The target was the energy transducer TonB from Shewanella: MIAGIKDVDKAPELLRFIQPKMPIAGRKFKQGGKVLLRLIVEADGIVSHAEVLEAEPKQVFDQSAIEAARKWRFKPAVLSGEAVKVFVDVPINFKVSS

The starting antibody Fv, with its heavy (HC) and light (LC) chains each numbered sequentially: VH: QVQLVQSGAEVKKPGSSVKVSCKASGGSLSNMIISWVRQAPGQGLEWMGWIFSVPKGDNYAQKFQGRVIITADESSNTAYMELNSLKSEDTAVYYCAKLENFTVPKKKKDTHNFLGIWGQGTMVTVSS VL: DIVLTQTPLSLPVSLGDQASISCRSSQSLLRRRGNSDLHWYLQKPGQSPKLLIYKVSNRASGVPDRFSGSGSGTDFTLKISRVEAEDLGVYFCSQIGGWFTITFGAGTKLELK

Here is the predicted structure of the unmutated complex.
């Protein structure tokens, strides 16, 4: 029995990362926050869609995560020699500085 | 082909710490969610936590919160799990595994969320 | 705080037998869309676990069609239609919850009588 499942030959690779901003409302959450995003990464590496799947606390860090993610750029996923669109679930922690 | 190769077996005294490494090849660690799972001799599997490097994300099982530190070094393509204040009950094989978090839409409508690739395991023995 | 209860914990078989392993979740794993994030792993002696079935009923690459998964809500089943020697080992069910939290069942050891 062979281990591993591979949907693509090369996974998408983050080329340009923009750090999500700490929202002013978020600074009062001493434990910080977390957001799980679902992205659509297009064959040209552009993030065409970002939506929040989970957030804790709700409605605090969501927009910051979305705004940052829409500015990210990827080297696209490759399947059989072709760049392909993929869905990517990306967890993001928002930490209040110690 | 992504592979995960772990550091060698360790023997530790109670009260000490252990740091297990998990080196990825065939892909960039910063694009992977690396999970850590342990298995005491003759026992089941127990999830400890995971890390994602960029953007920074992590989550720890409640049982291990405060005792485990999961880190990643992008320059060496290596993840680490450090477990502090070791007890005899921490004797186990420690695995790293890649959590799959992306899907090609034409093949599937939803993202996969399972541990698809596992390291070979690292035996940590805690004894006086 | 989801608990997965596997039964039986030990399943002695003869080669060629059918085998059936149950996994019960303490909470419903129903999703609005798609199958539950309920998976099965096989750990052969001396090896790492390997993915066998994902999302209830999908066989991982290279897994023979004698393996099938089914279930919904809280009750899930793994079946082996004709046990072969290479199928021996410990089977774990697993679920992925919010924030990629992971829960495992205690395992079912499939072993020769």
């Amino acid at each position: 029995m062979i281990a591993g499942i591979k949907d693509v030959d090369k996974a998408p690779e983050l080329l340009r990362f923009i750090q999500p901003k700490m929202p002013i409302a978020g600074r009062k959450f001493k434990q910080g926050g977390k957001v799980l995003l679902r992205l659509i990464v297009e064959a040209d590496g552009i993030v065409s869609h970002a939506e929040v799947l989970e957030a804790e606390p709700k409605q605090v860090f969501d927009q910051s995560a979305i705004e940052a993610a829409r500015k990210w750029r990827f080297k696209p996923a490759v399947l059989s020699g072709e760049a392909v669109k993929v869905f990517v679930d990306v967890p993001i922690n928002f930490k209040v500085s110690s | 082909q992504v592979q995960l190769v772990q550091s060698g077996a360790e023997v530790k005294k109670p009260g000490s710490s252990v740091k297990v490494s998990c080196k990825a090849s065939g892909g960039s660690l910063s694009n992977m969610i690396i999970s850590w799972v342990r298995q005491a001799p003759g026992q089941g599997l127990e999830w400890m936590g995971w890390i994602f490097s960029v953007p920074k994300g992590d989550n720890y099982a409640q049982k291990f919160q405060g005792r485990v530190i999961i880190t990643a070094d992008e320059s060496s393509n290596t993840a680490y799990m450090e477990l502090n204040s070791l007890k005899s009950e921490d004797t186990a094989v420690y695995y790293c595994a890649k959590l799959e978090n992306f899907t090609v839409p034409k093949k599937k409508k939803d993202t996969h969320n399972f541990l698809g690739i596992w390291g070979q395991g690292t035996m940590v023995t805690v004894s006086s | 705080d989801i608990v997965l209860t596997q039964t039986p914990l030990s399943l002695p078989v003869s080669l060629g037998d059918q085998a059936s392993i149950s996994c019960r979740s303490s909470q419903s794993l129903l999703r609005r869309r798609g199958n539950s994030d309920l998976h099965w792993y096989l750990q052969k002696p001396g090896q790492s676990p390997k993915l066998l079935i994902y999302k209830v009923s999908n066989r991982a690459s290279g897994v023979p069609d004698r393996f099938s998964g089914s279930g919904s809500g809280t009750d899930f089943t793994l079946k082996i239609s004709r046990v072969e020697a290479e199928d021996l080992g410990v089977y774990f069910c697993s679920q992925i919850g919010g924030w990629f939290t992971i829960t495992f069942g205690a395992g079912t050891k499939l072993e020769l009588k």

Every structure and binding outcome here is a computer prediction, not a measurement.

## Round 1: LC 98 and 99

We begin with LC Gly98→Tyr and LC Trp99→Gly. The glycine had grazed the target's Glu54, while the tryptophan had covered its Lys34, Val35, Leu36, Glu54 and Ala55 and hydrogen-bonded to Glu54. The predicted effect was negative. The tyrosine reached the target's Leu36, Leu53 and Glu54, but probably could not make up for the vacated tryptophan site.

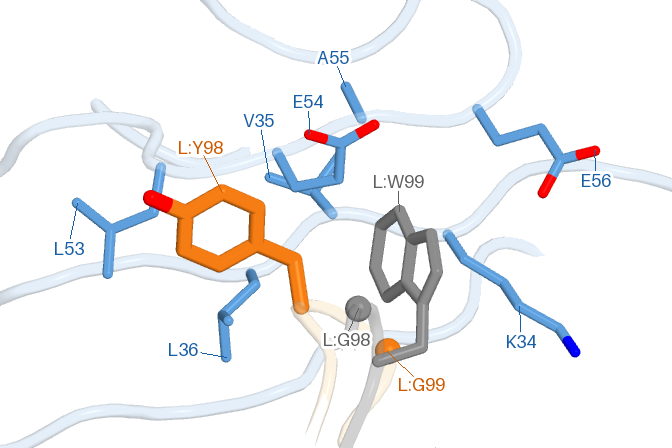
LC Trp99→Gly and Gly98→Tyr near target Lys34, Leu36 and Glu54, with old side chains gray, new ones orange and the target blue. Dashes in these pictures mark polar contacts in a single prediction; a bond that most other predictions lack is treated as absent in the text.

## Round 2: HC 33, LC 60

Next came HC Ile33→Thr and LC Ala60→Leu. The isoleucine had rested on the target's Pro91, and the alanine had brushed its Ile5. The predicted effect was strongly negative. The leucine met the target's Gly4 and Ile5, but both the threonine and LC Phe100 let go of Pro91, suggesting that this proline needed nonpolar cover.

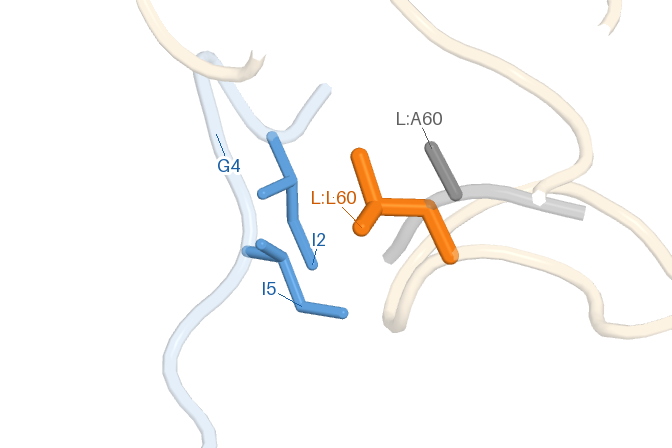
LC Ala60→Leu beside target Gly4 and Ile5.

## Round 3: HC 100 and 101

HC Glu100→Tyr altered a residue without steady contact, and HC Asn101→Trp one that had hydrogen-bonded to the backbone of the target's Asp89. Together they had a large negative effect on predicted binding. Tyrosine gained the target's Asp7 and tryptophan its Val88 and Val90, yet other HC loops lost contacts with its Leu14, Val90 and Ile92. The added bulk may have displaced them.

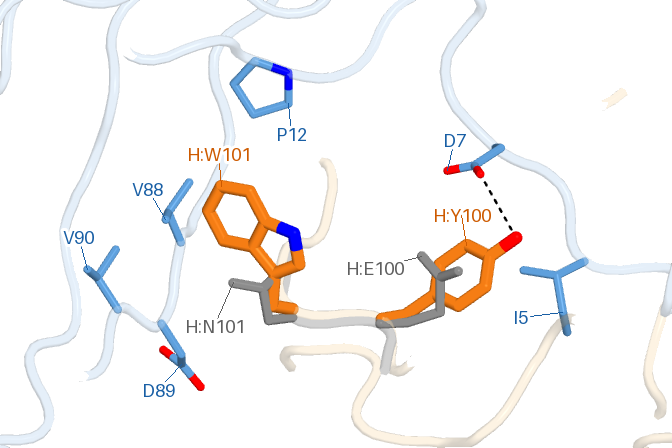
HC Asn101→Trp and Glu100→Tyr near target Asp7, Val88 and Val90.

## Round 4: HC 101 and 110

HC Asn101→Asp revisited that asparagine, while HC Asp110→Gly replaced a salt-bridge partner of the target's Arg38. The prediction was sharply negative. The bridge vanished, and the new aspartate lay against the target's Asp89, keeping only the bond between backbones. Lost attraction and new repulsion could both have contributed.

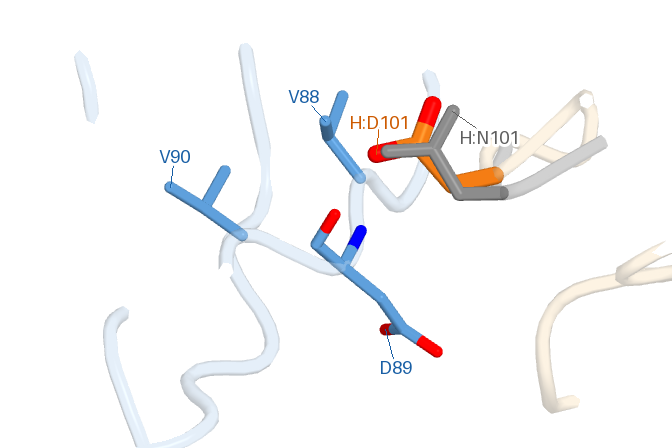
HC Asn101→Asp beside target Asp89.

## Round 5: HC 54 and 58

With HC Val54→Asn and HC Asp58→Asn, the outgoing valine had touched the target's Leu14 and Phe17, and the aspartate had hydrogen-bonded to its Asn93. The modelled effect came out negative. HC Asn58 still bonded to Asn93, through its backbone, but HC Asn54 only skimmed the hydrophobic pair, likely a poor setting for an amide.

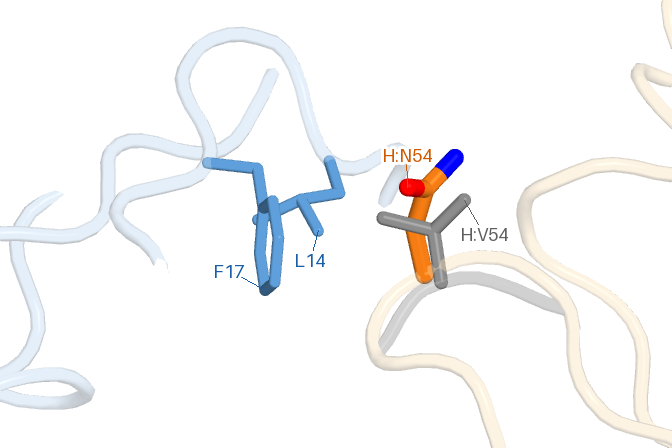
HC Val54→Asn beside target Leu14 and Phe17.

## Round 6: HC 101 and 111

HC Asn101→Trp returned, now with HC Thr111→Pro. Both old residues had hydrogen-bonded to the target's Asp89, and the threonine also to its Arg38. Here the predicted effect was heavily negative. The replacements still touched the target's strand around Val88, but those hydrogen bonds were gone, and packing alone apparently could not compensate.

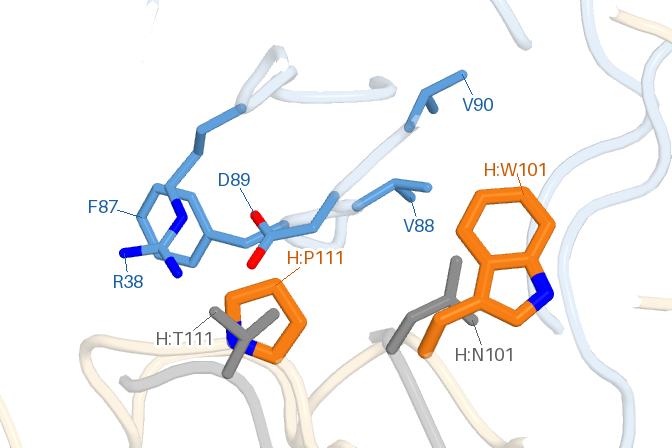
HC Thr111→Pro and Asn101→Trp near target Arg38 and Asp89.

## Round 7: HC 116, LC 99

HC Gly116→Leu changed a residue just within reach of the target's Gly4, and LC Trp99→Asp replaced the ring spanning its Lys34 to Ala55 patch. A large negative effect was predicted. The leucine merely grazed the target's Ile5, and the aspartate held no steady contact. As in round 1, losing the ring probably hurt, and the target's Glu54 would hardly welcome another acid.

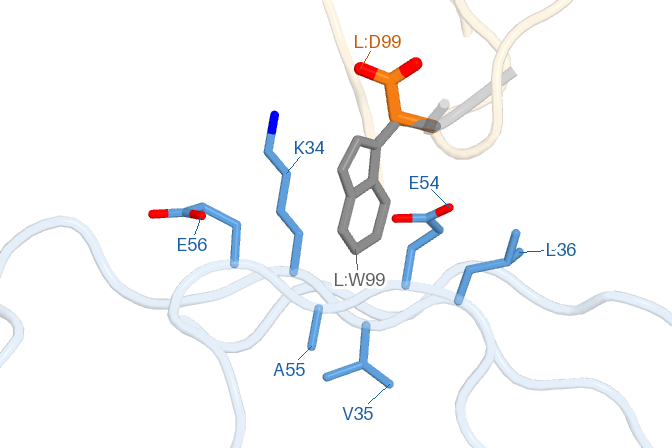
LC Trp99→Asp near target Lys34, Leu36 and Glu54.

## Round 8: HC 107, LC 100

Then came HC Lys107→Asn and LC Phe100→Val. The lysine had brushed the target's Asp7, and the phenylalanine had lain across its Leu36 and Pro91. For predicted binding, this pair was strongly negative. The asparagine made no steady contact, the valine scarcely reached Leu36, and LC Trp99 lost its hydrogen bonds to the target's Glu54. Valine was probably too short.

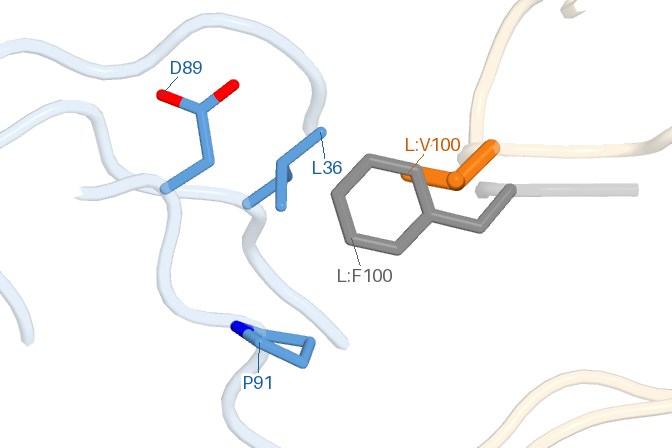
LC Phe100→Val near target Leu36 and Pro91.

## Round 9: HC 57 and 116

HC Gly57→Ser and HC Gly116→Asn replaced glycines in faint contact with the target, the first at Pro91 and Asn93, the second at Gly4. The predicted effect was positive, and this design displaced the starting one as the current lead. Serine hydrogen-bonded to the target's backbone at Pro91, and asparagine at Ile5. Either bond may have helped, although HC Lys56 lost its own to Asn93.

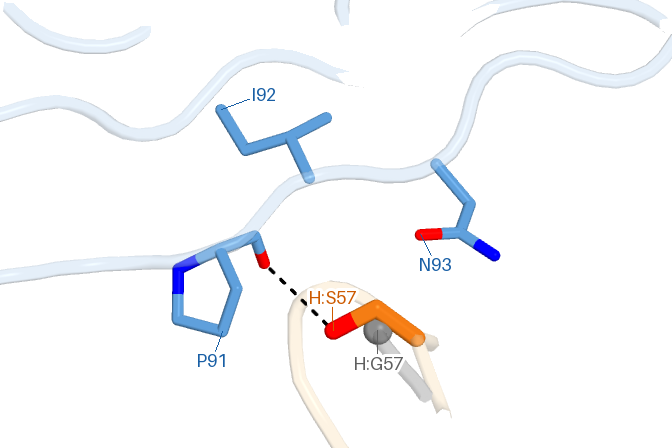
HC Gly57→Ser beside target Pro91, Ile92 and Asn93.

## Round 10: HC 102 and 103

HC Phe102→Tyr altered a ring nestled among the target's Val8, Ala11, Pro12 and Val88, and HC Thr103→Ser a residue backbone-paired with its Phe87. The predicted effect was neutral, so neither was kept. Both sets of contacts survived, as expected when the ring remains and the bond needs no side chain.

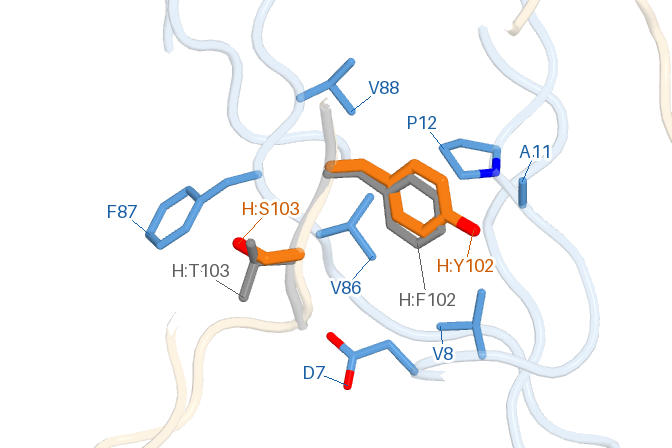
HC Phe102→Tyr and Thr103→Ser near target Pro12, Phe87 and Val88.

## Round 11: HC 102 and 112, LC 54

HC Phe102→Tyr recurred in the same pocket, with HC His112→Phe and LC Tyr54→Thr. The histidine had hydrogen-bonded to the target's Asp7, while LC Tyr54 had no steady contact in the current lead. Predicted binding was essentially unchanged. The pocket stayed filled and the threonine met the target's Ile5. The histidine's bond was lost, perhaps offset by a new one from HC Val104.

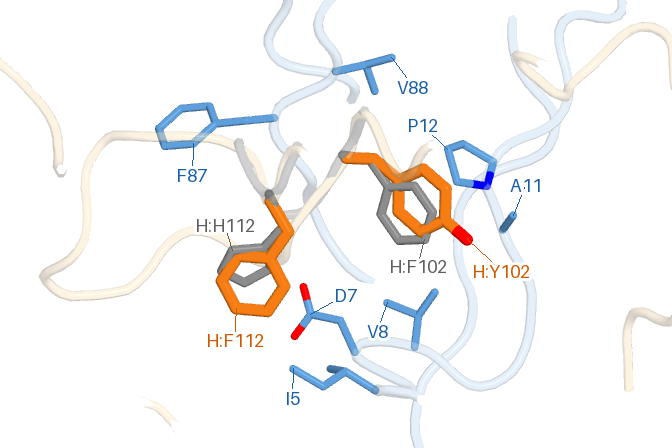
HC Phe102→Tyr and His112→Phe near target Asp7, Val8 and Val88.

## Round 12: HC 27 and 109, LC 54

Of HC Gly27→Lys, HC Lys109→Leu and LC Tyr54→Leu, only the second replaced a steady contact: HC Lys109 had touched the target's Phe87 and bonded through its backbone to Arg38. The net predicted effect was neutral. HC Leu109 retained only Phe87, LC Leu54 met the target's Ile5, and HC Lys27 grazed its Ala11 and Glu13. Small gains and losses may have cancelled.

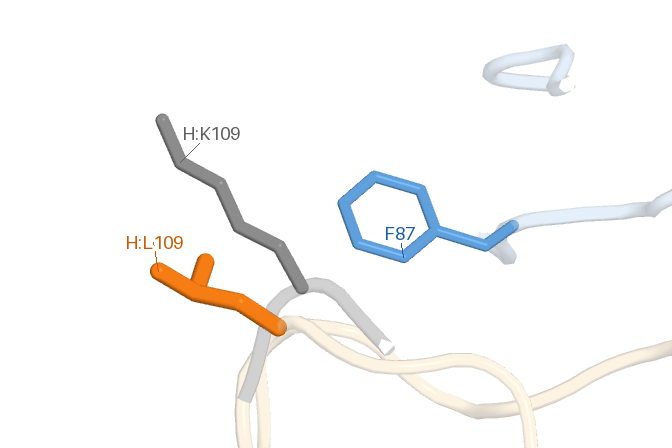
HC Lys109→Leu beside target Phe87.

## Round 13: HC 107, LC 54

HC Lys107→Asn and LC Tyr54→Met changed residues lacking steady contacts in the current lead. The prediction hardly moved. Methionine met the target's Ile5, and asparagine brushed its Asp7. Since the HC edit seemed tolerated here, LC Phe100→Val became the likelier cause of round 8's decline.

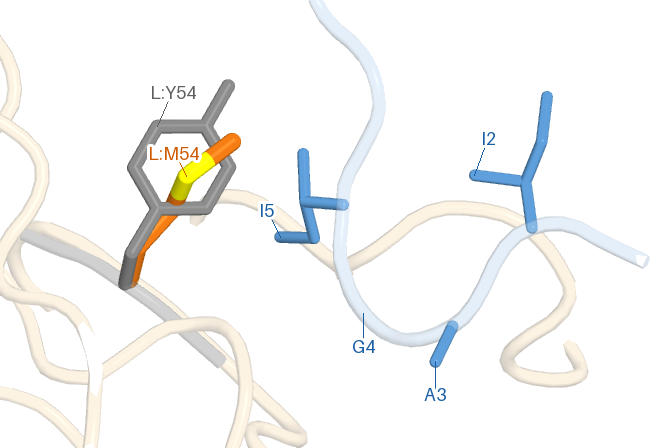
LC Tyr54→Met beside target Ile5.

## Round 14: HC 103 and 116

HC Thr103→Val and HC Asn116→Ile replaced residues hydrogen-bonded to the target's backbone at Phe87 and Ile5, respectively. Neutral again described the predicted effect, and the current lead remained that of round 9. Valine kept its bond and added packing against Phe87. Isoleucine still touched Ile5 without bonding, so that bond appeared dispensable.

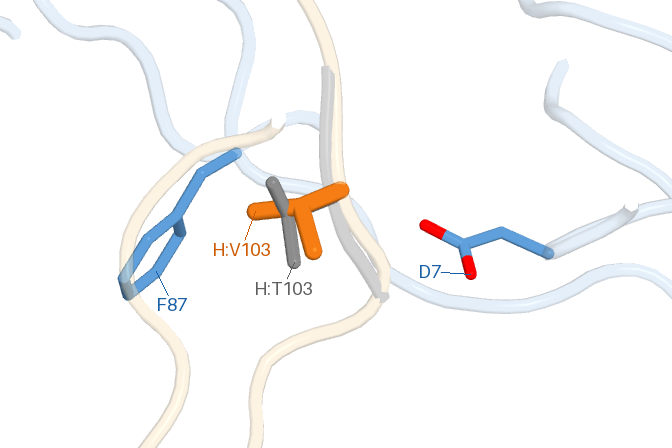
HC Thr103→Val beside target Phe87.

## Round 15: HC 57 and 101

HC Ser57→Tyr and HC Asn101→His changed residues hydrogen-bonded to the target's backbone at Pro91 and Asp89, respectively. This time the predicted effect was negative. Histidine preserved the Asp89 bonds, but tyrosine lost the one to Pro91. HC Val54 and Pro55 also shed hydrophobic contacts, hinting that the larger ring disturbed its loop.

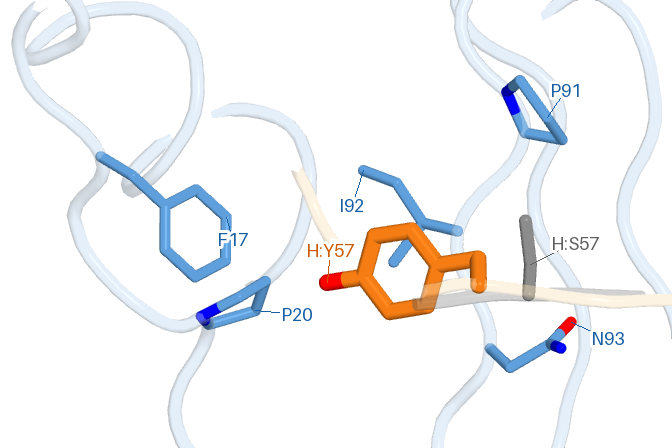
HC Ser57→Tyr near target Pro91, Ile92 and Asn93.

## Round 16: HC 100, LC 99

HC Glu100→Asn changed a residue without steady contact, and LC Trp99→Phe the ring on the target's Lys34 to Ala55 patch. A positive effect was predicted, and both edits entered the current lead. Phenylalanine held the patch, kept the backbone bond to the target's Glu54 and reached its Glu56. The asparagine made no steady contact, though removing a charge may have helped indirectly.

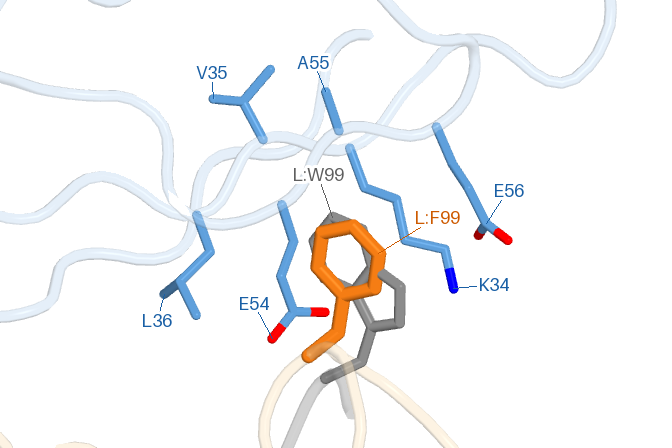
LC Trp99→Phe near target Lys34, Leu36 and Glu56.

## Round 17: HC 55 and 101, LC 98

HC Pro55→Val, HC Asn101→Phe and LC Gly98→Phe came together. The proline had touched the target's Phe17, Trp72 and Val90, the asparagine had bonded to its Asp89, and the glycine had grazed its Glu54. The predicted effect was positive, making this the current lead.

Valine retained Phe17 and Val90. HC Phe101 kept the backbone pairing with Asp89 and touched the target's Val88. LC Phe98 covered the target's Lys34 and Glu54 to Glu56, while LC Phe99 extended to Pro91. Broader aromatic packing plausibly helped, though no edit could be credited alone.

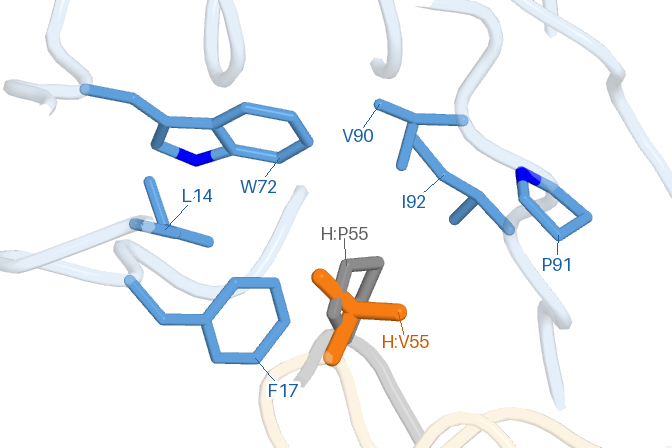
HC Pro55→Val near target Phe17, Trp72 and Val90.

## What the predictions favored

The best design overall combined the edits of rounds 9, 16 and 17, and its predicted binding was far better than the start's: VH: QVQLVQSGAEVKKPGSSVKVSCKASGGSLSNMIISWVRQAPGQGLEWMGWIFSVVKSDNYAQKFQGRVIITADESSNTAYMELNSLKSEDTAVYYCAKLNFFTVPKKKKDTHNFLNIWGQGTMVTVSS VL: DIVLTQTPLSLPVSLGDQASISCRSSQSLLRRRGNSDLHWYLQKPGQSPKLLIYKVSNRASGVPDRFSGSGSGTDFTLKISRVEAEDLGVYFCSQIGFFFTITFGAGTKLELK

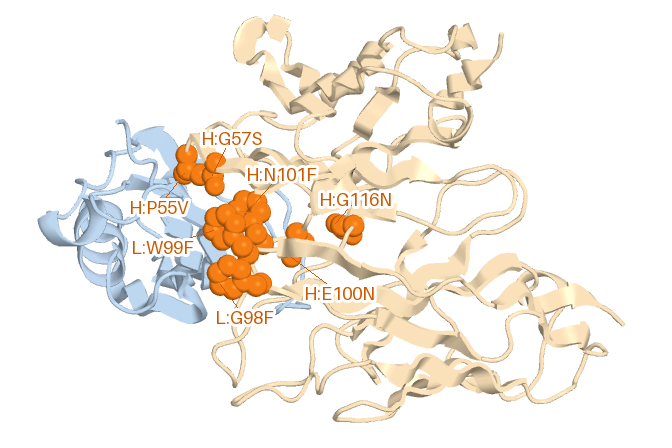
The final complex, with the target pale blue, the binder pale orange and changed side chains as orange spheres.

The predictions favored backbone pairing of HC 101 and 103 with the target's Asp89 and Phe87, next to an aromatic ring at HC 102. HC 103 tolerated serine or valine. HC 101 appeared selective: phenylalanine featured in a gain, while tryptophan, aspartate and histidine featured in losses, always alongside other edits.

They also favored aromatic rings at LC 99 and 100, possibly joined by LC 98, over the target's Lys34, Leu36, Glu54 and Pro91. Nonpolar side chains suited HC 33, facing Pro91, and HC 54 and 55, facing Leu14 and Phe17. The polar anchors worth keeping were a small serine at HC 57 and HC Asp110 and Thr111 at the target's Arg38. Contacts around its Ile5 and Asp7 seemed more negotiable.

The changes to avoid, by these predictions, were stripping the rings from LC 99 or 100, putting polar groups against hydrophobic patches or acids beside acids, and adding bulk at the expense of neighboring contacts.